Designing a minibinder against tripartite motif-containing protein 54-like

The target is tripartite motif-containing protein 54-like from Sauria, possibly a single domain of it: MCRKTVYLRGGGLIGLPRNILVENILEKFKYELENLHAREQDHLSQICEQHGESMNLVCLTDDKPICAICKLFGDHESHTVAKIADVYAERKKSFIKGLDWVFQQSEYAEQARKEIEIKINELAYTNTGVKVMIEAKSSEMNQEPNPHISHSEGNNTPRKIDLSLEAE

The starting binder is a 78-residue miniprotein: MLKDFLDLLKIIKEILSSDDDDPEFKYFIFSFIKKILKKFLKEFQKMAKSSSSSSKEEQREIKRIIKFLQKLLKFFNQ

Predicted starting complex, target first:
């Protein structure tokens, strides 16, 4: 039985690696955003179906666009309203601040990761050099048959400090 | 996964930053983006709770994305 088609009927998502599932969700979202923007740019301003007027207000109580007649004589008479342009401008300004914060946090984390990676590589090179020197010194000082010494056994020396530095 | 998520956020910023004289259209797109981000938050929260097959690195990225989504959704409600 081929498993590549299980995804469409609910069982396929369970059978996929999680990274692929997340990527598929993000691609669908990206596609919908690009297509929605293109479709909506071709439309005229929305007209209220009840009153035939332009919807230039937002009902803050119901969080949806309404026309002036909806506020003055309609179902939204008692609701709090605002101009759609003002609501958009304020919410856009606040949300872009949020996006910039996310981007900045991600940049800080990536820079910190790169700095840590460089330090780990420096410690790895230093540790390799010390390990080679210990092995050379042991051979010179002992000069006896040493049939079972392995280079990895050097890790059981007092190297716990090195392990704590590498753990980050 | 985190890079793909950040790239998606860059697209959203680009869409919102374009100059457009039609605030009704922009408000509608903005509301739609809010709905999609809420769906993403739900999906990532499910992944975080289902810990049986994720690596530690994947779990860290999922938790980071959840925190970003929660922060962004708060800006919609200000």
């Amino acid at each position: 039985m081929c498993r590549k088609t299980v995804y469409l009927r609910g069982g396929g998502l369970i059978g996929l690696p999680r990274n692929i599932l997340v990527e598929n969700i993000l691609e669908k979202f990206k596609y919908e955003l690009e297509n929605l923007h293109a479709r909506e740019q071709d439309h005229l301003s929305q007209i209220c179906e009840q009153h035939g007027e332009s919807m230039n207000l937002v009902c803050l109580t119901d969080d949806k666009p309404i026309c002036a007649i909806c506020k003055l004589f309609g179902d939204h008479e008692s609701h709090t309203v605002a101009k759609i342009a003002d609501v958009y401008a304020e919410r856009k300004k606040s949300f872009i601040k949020g996006l910039d914060w996310v981007f900045q946090q991600s940049e800080y984390a990536e820079q910190a990761r790169k700095e840590i990676e460089i330090k780990i590589n420096e410690l790895a090179y230093t540790n390799t050099g010390v390990k080679v020197m210990i092995e050379a010194k042991s051979s010179e000082m002992n000069q006896e048959p040493n049939p079972h010494i392995s280079h990895s056994e050097g890790n059981n020396t007092p190297r716990k400090i090195d392990l704590s530095l590498e753990a980050e | 996964m985190l890079k793909d998520f950040l790239d998606l956020l860059k697209i959203i910023k680009e869409i919102l930053s374009s100059d457009d004289d039609d605030p009704e259209f922009k408000y509608f797109i903005f509301s739609f983006i809010k709905k999609i981000l809420k769906k993403f938050l739900k999906e990532f929260q499910k992944m975080a709770k289902s810990s049986s097959s994720s690596s530690k690195e994947e779990q860290r990225e999922i938790k980071r994305i959840i925190k970003f989504l929660q922060k962004l959704l708060k800006f919609f409600n200000q």

All structures and binding effects described here are computed predictions, not measurements.

Q: With the starting binder as the reference, what does L16F in its first helix do?

A: Predicted affinity is essentially unchanged. Leu16 lies against target Phe95 and makes a backbone hydrogen bond to target Lys92. Phe16 keeps that bond but leans on target Tyr88 and Lys92, apparently an even trade.

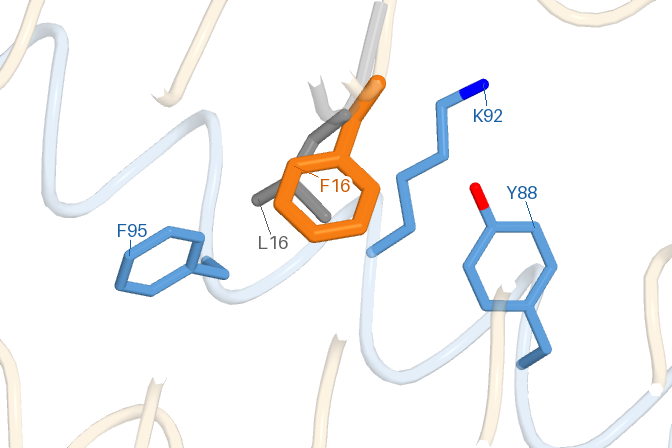
L16F, with the old side chain in gray, the new one in orange and target Tyr88, Lys92 and Phe95 in blue. In every panel, a dashed line is a polar contact in that particular model; the discussion ignores those that don't recur across predictions.

Q: What follows from E58R, a charge reversal in the third helix?

A: The mutant is predicted to bind about as well as the reference. Glu58 touches target Asn19, while Arg58 finds no lasting partner, suggesting that this contact contributes little.

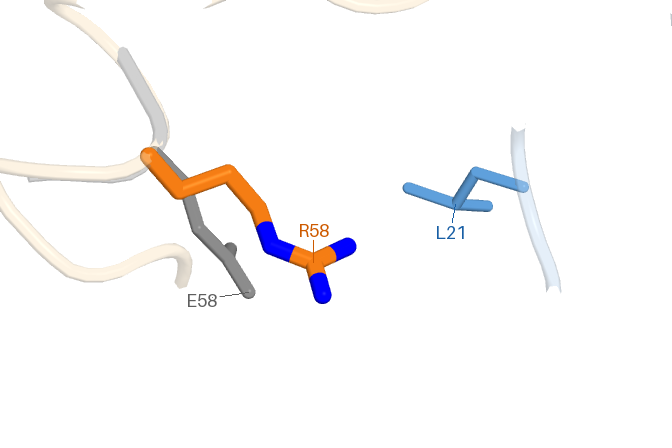
E58R near target Leu21, with the old binder superimposed on the new pose.

Q: How does Y27P in the second helix fare?

A: It is a far poorer predicted binder. Tyr27 nestles among target Val58, Pro65 and Ile84 and hydrogen-bonds to Asp63. The mutant cannot be placed reliably on the target, so its contacts are unknown. Losing the ring or distorting the helix with proline could be responsible.

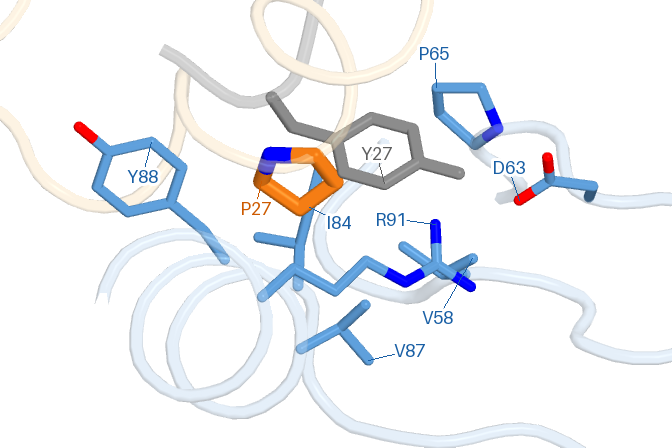
Y27P overlaid on the reference pose, beside target Val58, Asp63, Pro65 and Ile84.

Q: And Y27S, at the same position?

A: Predicted affinity falls steeply, again without a trustworthy pose. Serine lacks proline's backbone restriction, so the shared loss of the large aromatic side chain is the simpler explanation.

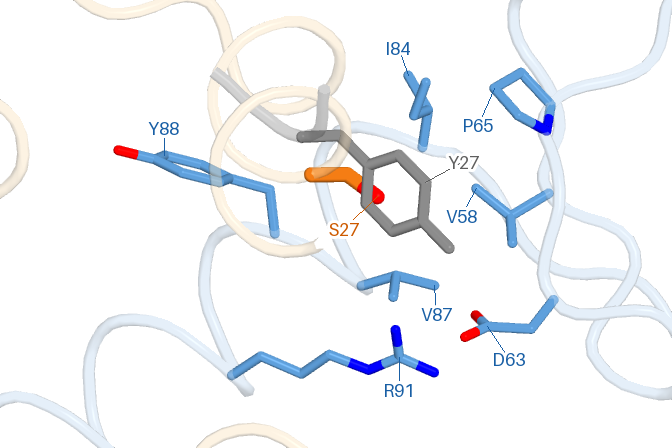
Y27S overlaid on the reference pose, beside target Val58, Asp63, Pro65 and Ile84.

Q: What does M47Q, later in the second helix, do?

A: Predicted affinity holds steady. Met47 contacts target Arg18 and Val22, and the similarly sized but polar glutamine retains the Val22 contact, which may suffice.

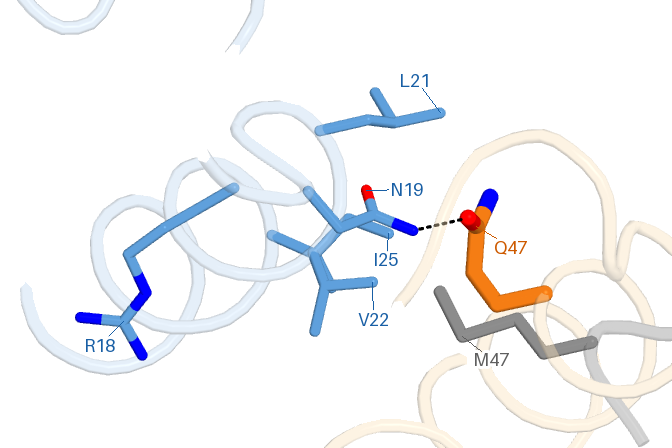
M47Q with target Arg18, Asn19 and Val22.

Q: What happens when D4E in the first helix joins P23G, E24G and Y27F in the second?

A: The result is a comparable predicted binder. Asp4 sits near the like charge of target Glu23, whereas Glu4 has no stable contact. Pro23 and Glu24 rest on target Ala85 and Ile84 respectively, which the glycines only graze. Phe27 loses the hydrogen bond to target Asp63 but keeps tyrosine's nonpolar partners and adds target Val87. The ring thus seems to matter more than the hydroxyl, although the other replacements could mask a cost.

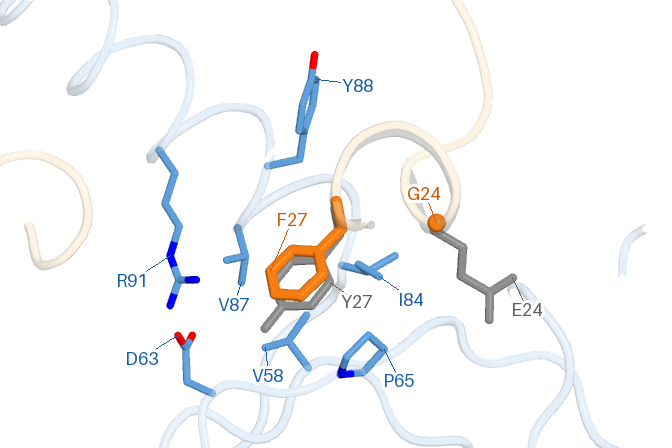
Y27F and E24G with target Val58, Asp63, Pro65, Ile84 and Val87.

Q: How does F76L in the third helix compare?

A: It is predicted to bind much like the reference. Either side chain reaches target Phe95, so a smaller hydrophobic group appears adequate.

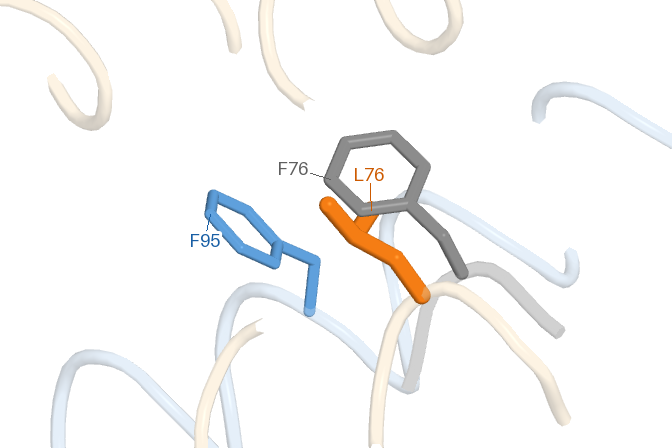
F76L beside target Phe95.

Q: What about E24F and F25H in the second helix, with F75A and F76L in the third?

A: Predicted affinity stays about level. Where Glu24 meets target Ile84, Phe24 spreads over target Leu44, Gln46, Met55 and Pro65. His25 stays against target Glu40 and Leu76 against Phe95, while Ala75 keeps target Ser94 but loses Gly98. The broader contact at position 24 either adds little or is offset by the other replacements.

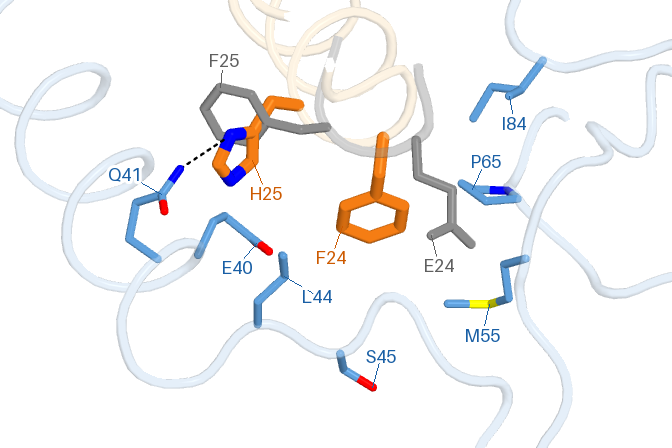
E24F and F25H with target Glu40, Leu44, Met55, Pro65 and Ile84.

Q: What is the effect of S53N in a binder loop?

A: There is no appreciable change in predicted affinity. Ser53 only brushes target Arg18 and Asn53 makes no persistent contact, so little seems to be at stake.

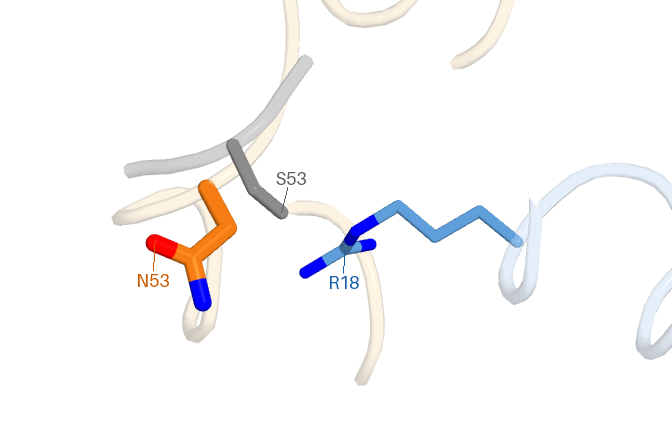
S53N near target Arg18.

Q: How do K26R and I33L in the second helix, S54E in a loop and K71N in the third helix fare together?

A: This mutant is predicted to bind about equally well. Arg26 keeps lysine's contact with target Tyr88 but lies near the like charge of target Lys92. Leu33 settles against target Phe95, which Ile33 only skims. Glu54 gives up serine's contact with target Arg18, and Asn71 remains on target Trp101. Small gains and losses may cancel.

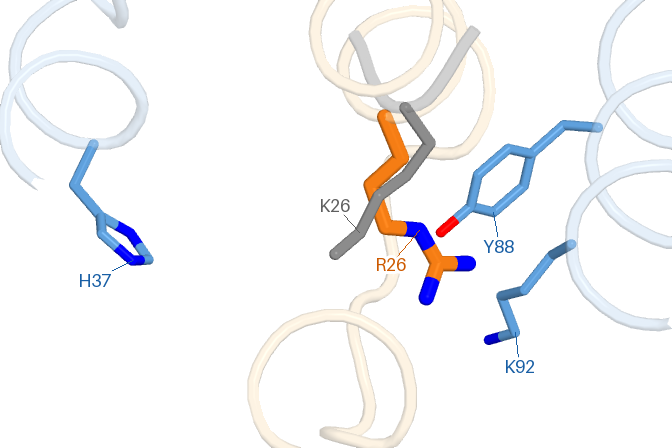
K26R with target His37, Tyr88 and Lys92.

Q: What does K71E in the third helix do alone?

A: Predicted affinity is about the same. Glutamate, like lysine and asparagine, lies against target Trp101, suggesting that this contact needs no particular charge.

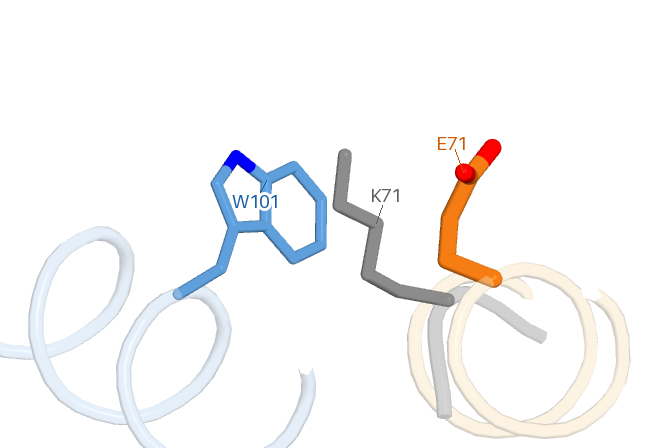
K71E beside target Trp101.

Q: And F75A alone, one turn along?

A: It makes a similar predicted binder. Phe75 covers target Ser94 and Gly98, while alanine retains only the backbone hydrogen bond to Ser94. Unlike the ring at binder position 27, this one appears dispensable.

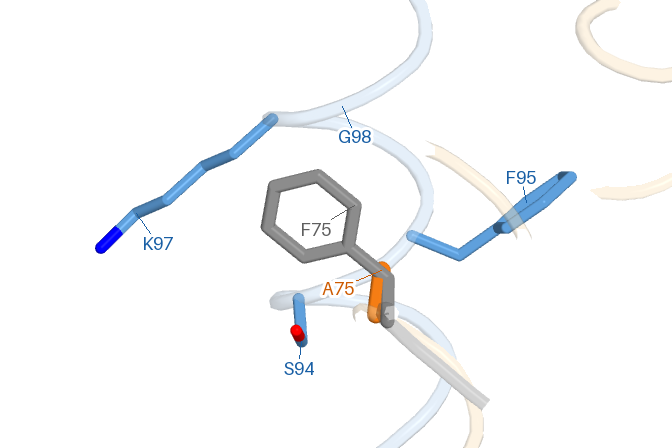
F75A with target Ser94, Phe95, Lys97 and Gly98.

Q: What comes of F32Q in the second helix?

A: Predicted affinity rises, and this mutant replaces the starting binder as the reference. Phe32 lies against target Leu33 and Leu36. Gln32 keeps the Leu36 contact and hydrogen-bonds to target Arg39. Glutamine plausibly suits this mixed surface, offering methylene groups to leucine and an amide to arginine. Other new contacts may also help, including binder Phe5 with target Phe29 and binder Ile33 with target Leu36.

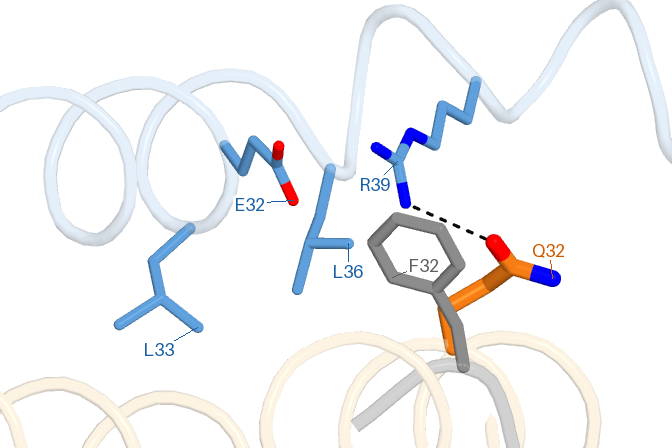
F32Q with target Glu32, Leu33, Leu36 and Arg39.

Q: With Gln32 carried forward, what does Q78N at the binder's C-terminus do?

A: It leaves predicted affinity about where it was. In the reference, Gln78 only grazes target Arg91 and Ser94, and the shorter asparagine stays just as loosely beside Ser94.

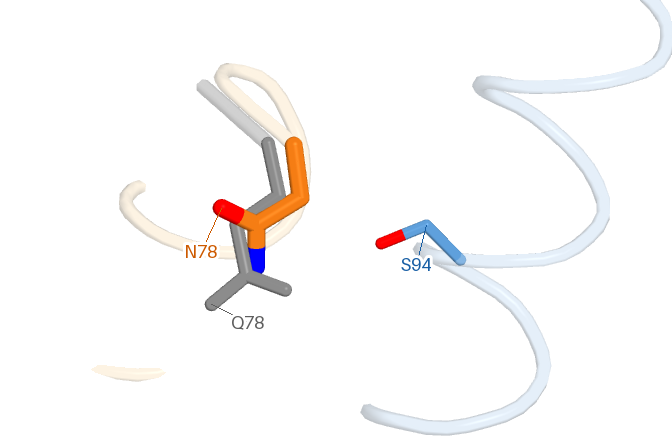
Q78N near target Ser94.

Q: How does F68Y in the third helix fare?

A: The mutant is predicted to bind about as tightly as the reference. Both rings contact target Trp101, Val102 and Gln105. The bond from binder Gln32 to target Arg39 disappears without evident cost, so it may not be the whole explanation for F32Q.

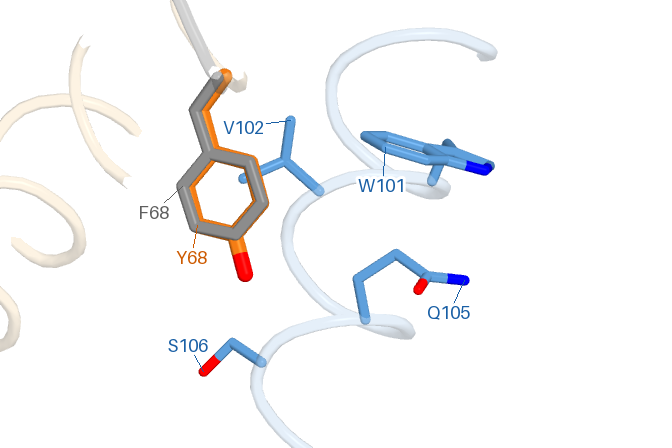
F68Y with target Trp101, Val102, Gln105 and Ser106.

Q: What happens with I29L, E43D and F44M in the second helix, plus L72F in the third?

A: The combination is predicted to bind more weakly and is set aside. Leu29 preserves the contact with target Leu36, and Asp43 keeps both target Ile25 and a salt bridge to Lys28. Met44 retains target Ile25 but loses Leu26. Phe72 retains target Phe95, Gly98 and Leu99 but loses Val102. A poorer hydrophobic fit at binder position 44 or 72 is plausible, but no replacement is tested alone.

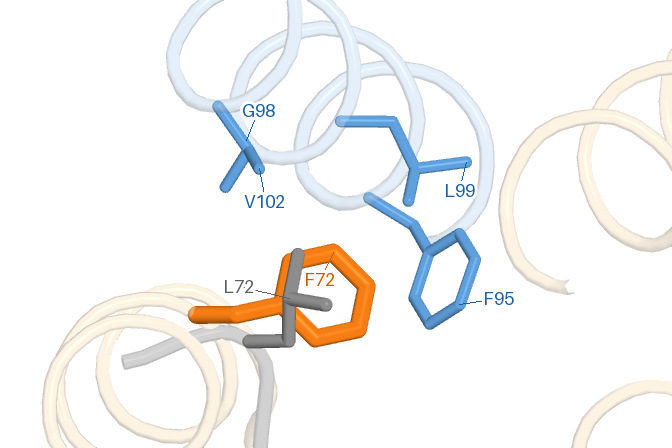
L72F with target Phe95, Gly98, Leu99 and Val102.

Q: What happens with E24F, F30L, F40L and K46D, all in the second helix?

A: This is a better predicted binder, and it becomes the reference. Glu24 touches only target Ile84, whereas Phe24 also reaches Leu44, Ser45, Gln46, Met55 and Pro65, a largely nonpolar target patch that should suit a ring. Leu30 keeps target Tyr88, Arg91 and Lys92 but releases Phe95. Leu40 stays on target Phe29 and exchanges Ile25, Lys28 and Glu32 for Leu26. Neither residue at binder position 46 makes a lasting contact, and Gln32 loses its bond to target Arg39. Phe24 is a tempting explanation, but it also appears in an earlier mutant with no predicted gain, so the credit belongs to the set.

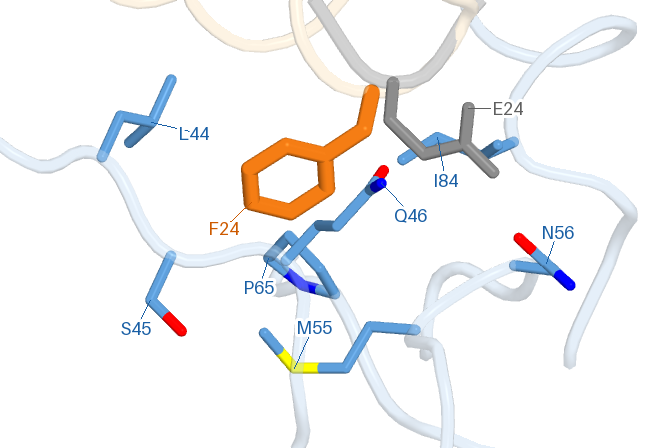
E24F with target Leu44, Ser45, Gln46, Met55, Pro65 and Ile84.

Q: What do F5A in the first helix, I29M and L30E in the second and E58K in the third do to this reference?

A: Predicted affinity falls, so the reference stands. Ala5 still touches target Leu26, with a much smaller side chain. Met29 adds target His37 to the existing Leu36 contact. Glu30 keeps target Tyr88 and Lys92 and hydrogen-bonds to the Lys92 backbone, but loses Arg91. Lys58 leaves target Arg18 and only skims Asn19. Reduced hydrophobic burial at binder positions 5 and 30 may outweigh the new bond, though the effects cannot be separated.

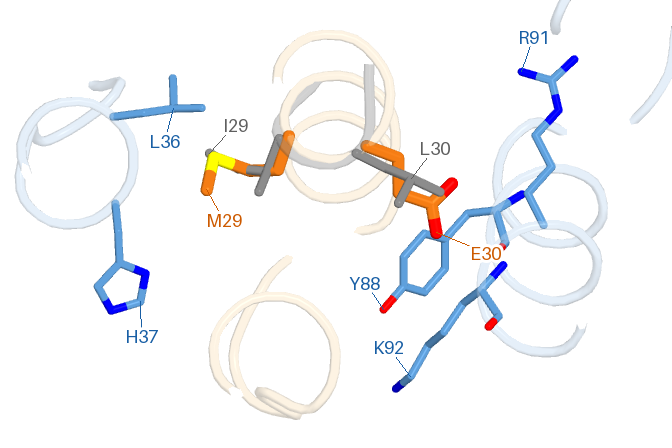
L30E and I29M with target Leu36, His37, Tyr88, Arg91 and Lys92.

The best design overall carries E24F, F30L, F32Q, F40L and K46D, and is predicted to bind far better than the start, with a confidently modelled interface: MLKDFLDLLKIIKEILSSDDDDPFFKYFILSQIKKILKKLLKEFQDMAKSSSSSSKEEQREIKRIIKFLQKLLKFFNQ

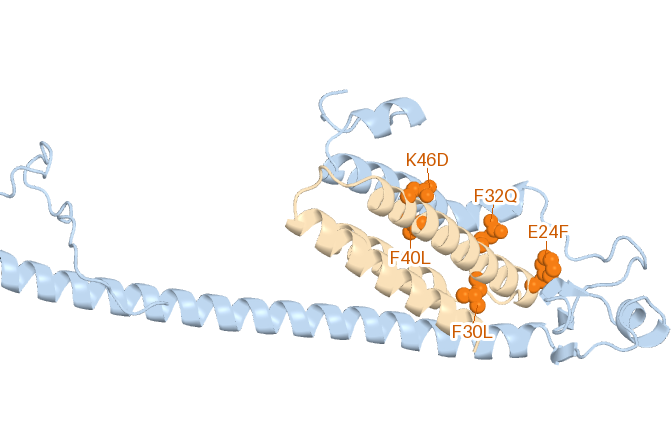
The final complex, with the target in pale blue, the binder in pale orange and side chains that differ from the start as orange spheres.

For this target, the predictions most clearly favor an aromatic ring at binder position 27, against target Val58, Pro65 and Ile84. They also favor glutamine over phenylalanine at position 32, beside target Leu36, and binder Phe24, Leu30, Leu40 and Asp46 as a group. Much of the remaining modelled interface is hydrophobic: binder Phe5, Leu8, Leu40 and Phe44 cover the target helix around Leu26 and Phe29, while binder Leu9, Leu16 and Leu72 cover the one bearing Phe95 and Leu99.

Binder positions 16, 47, 53, 58, 68, 71, 75, 76 and 78 tolerate the single replacements tried, without predicted gain. The predictions argue strongly against proline or serine at position 27. More tentatively, since the evidence comes from combinations, they discourage alanine at 5, glutamate at 30, methionine at 44 and phenylalanine at 72.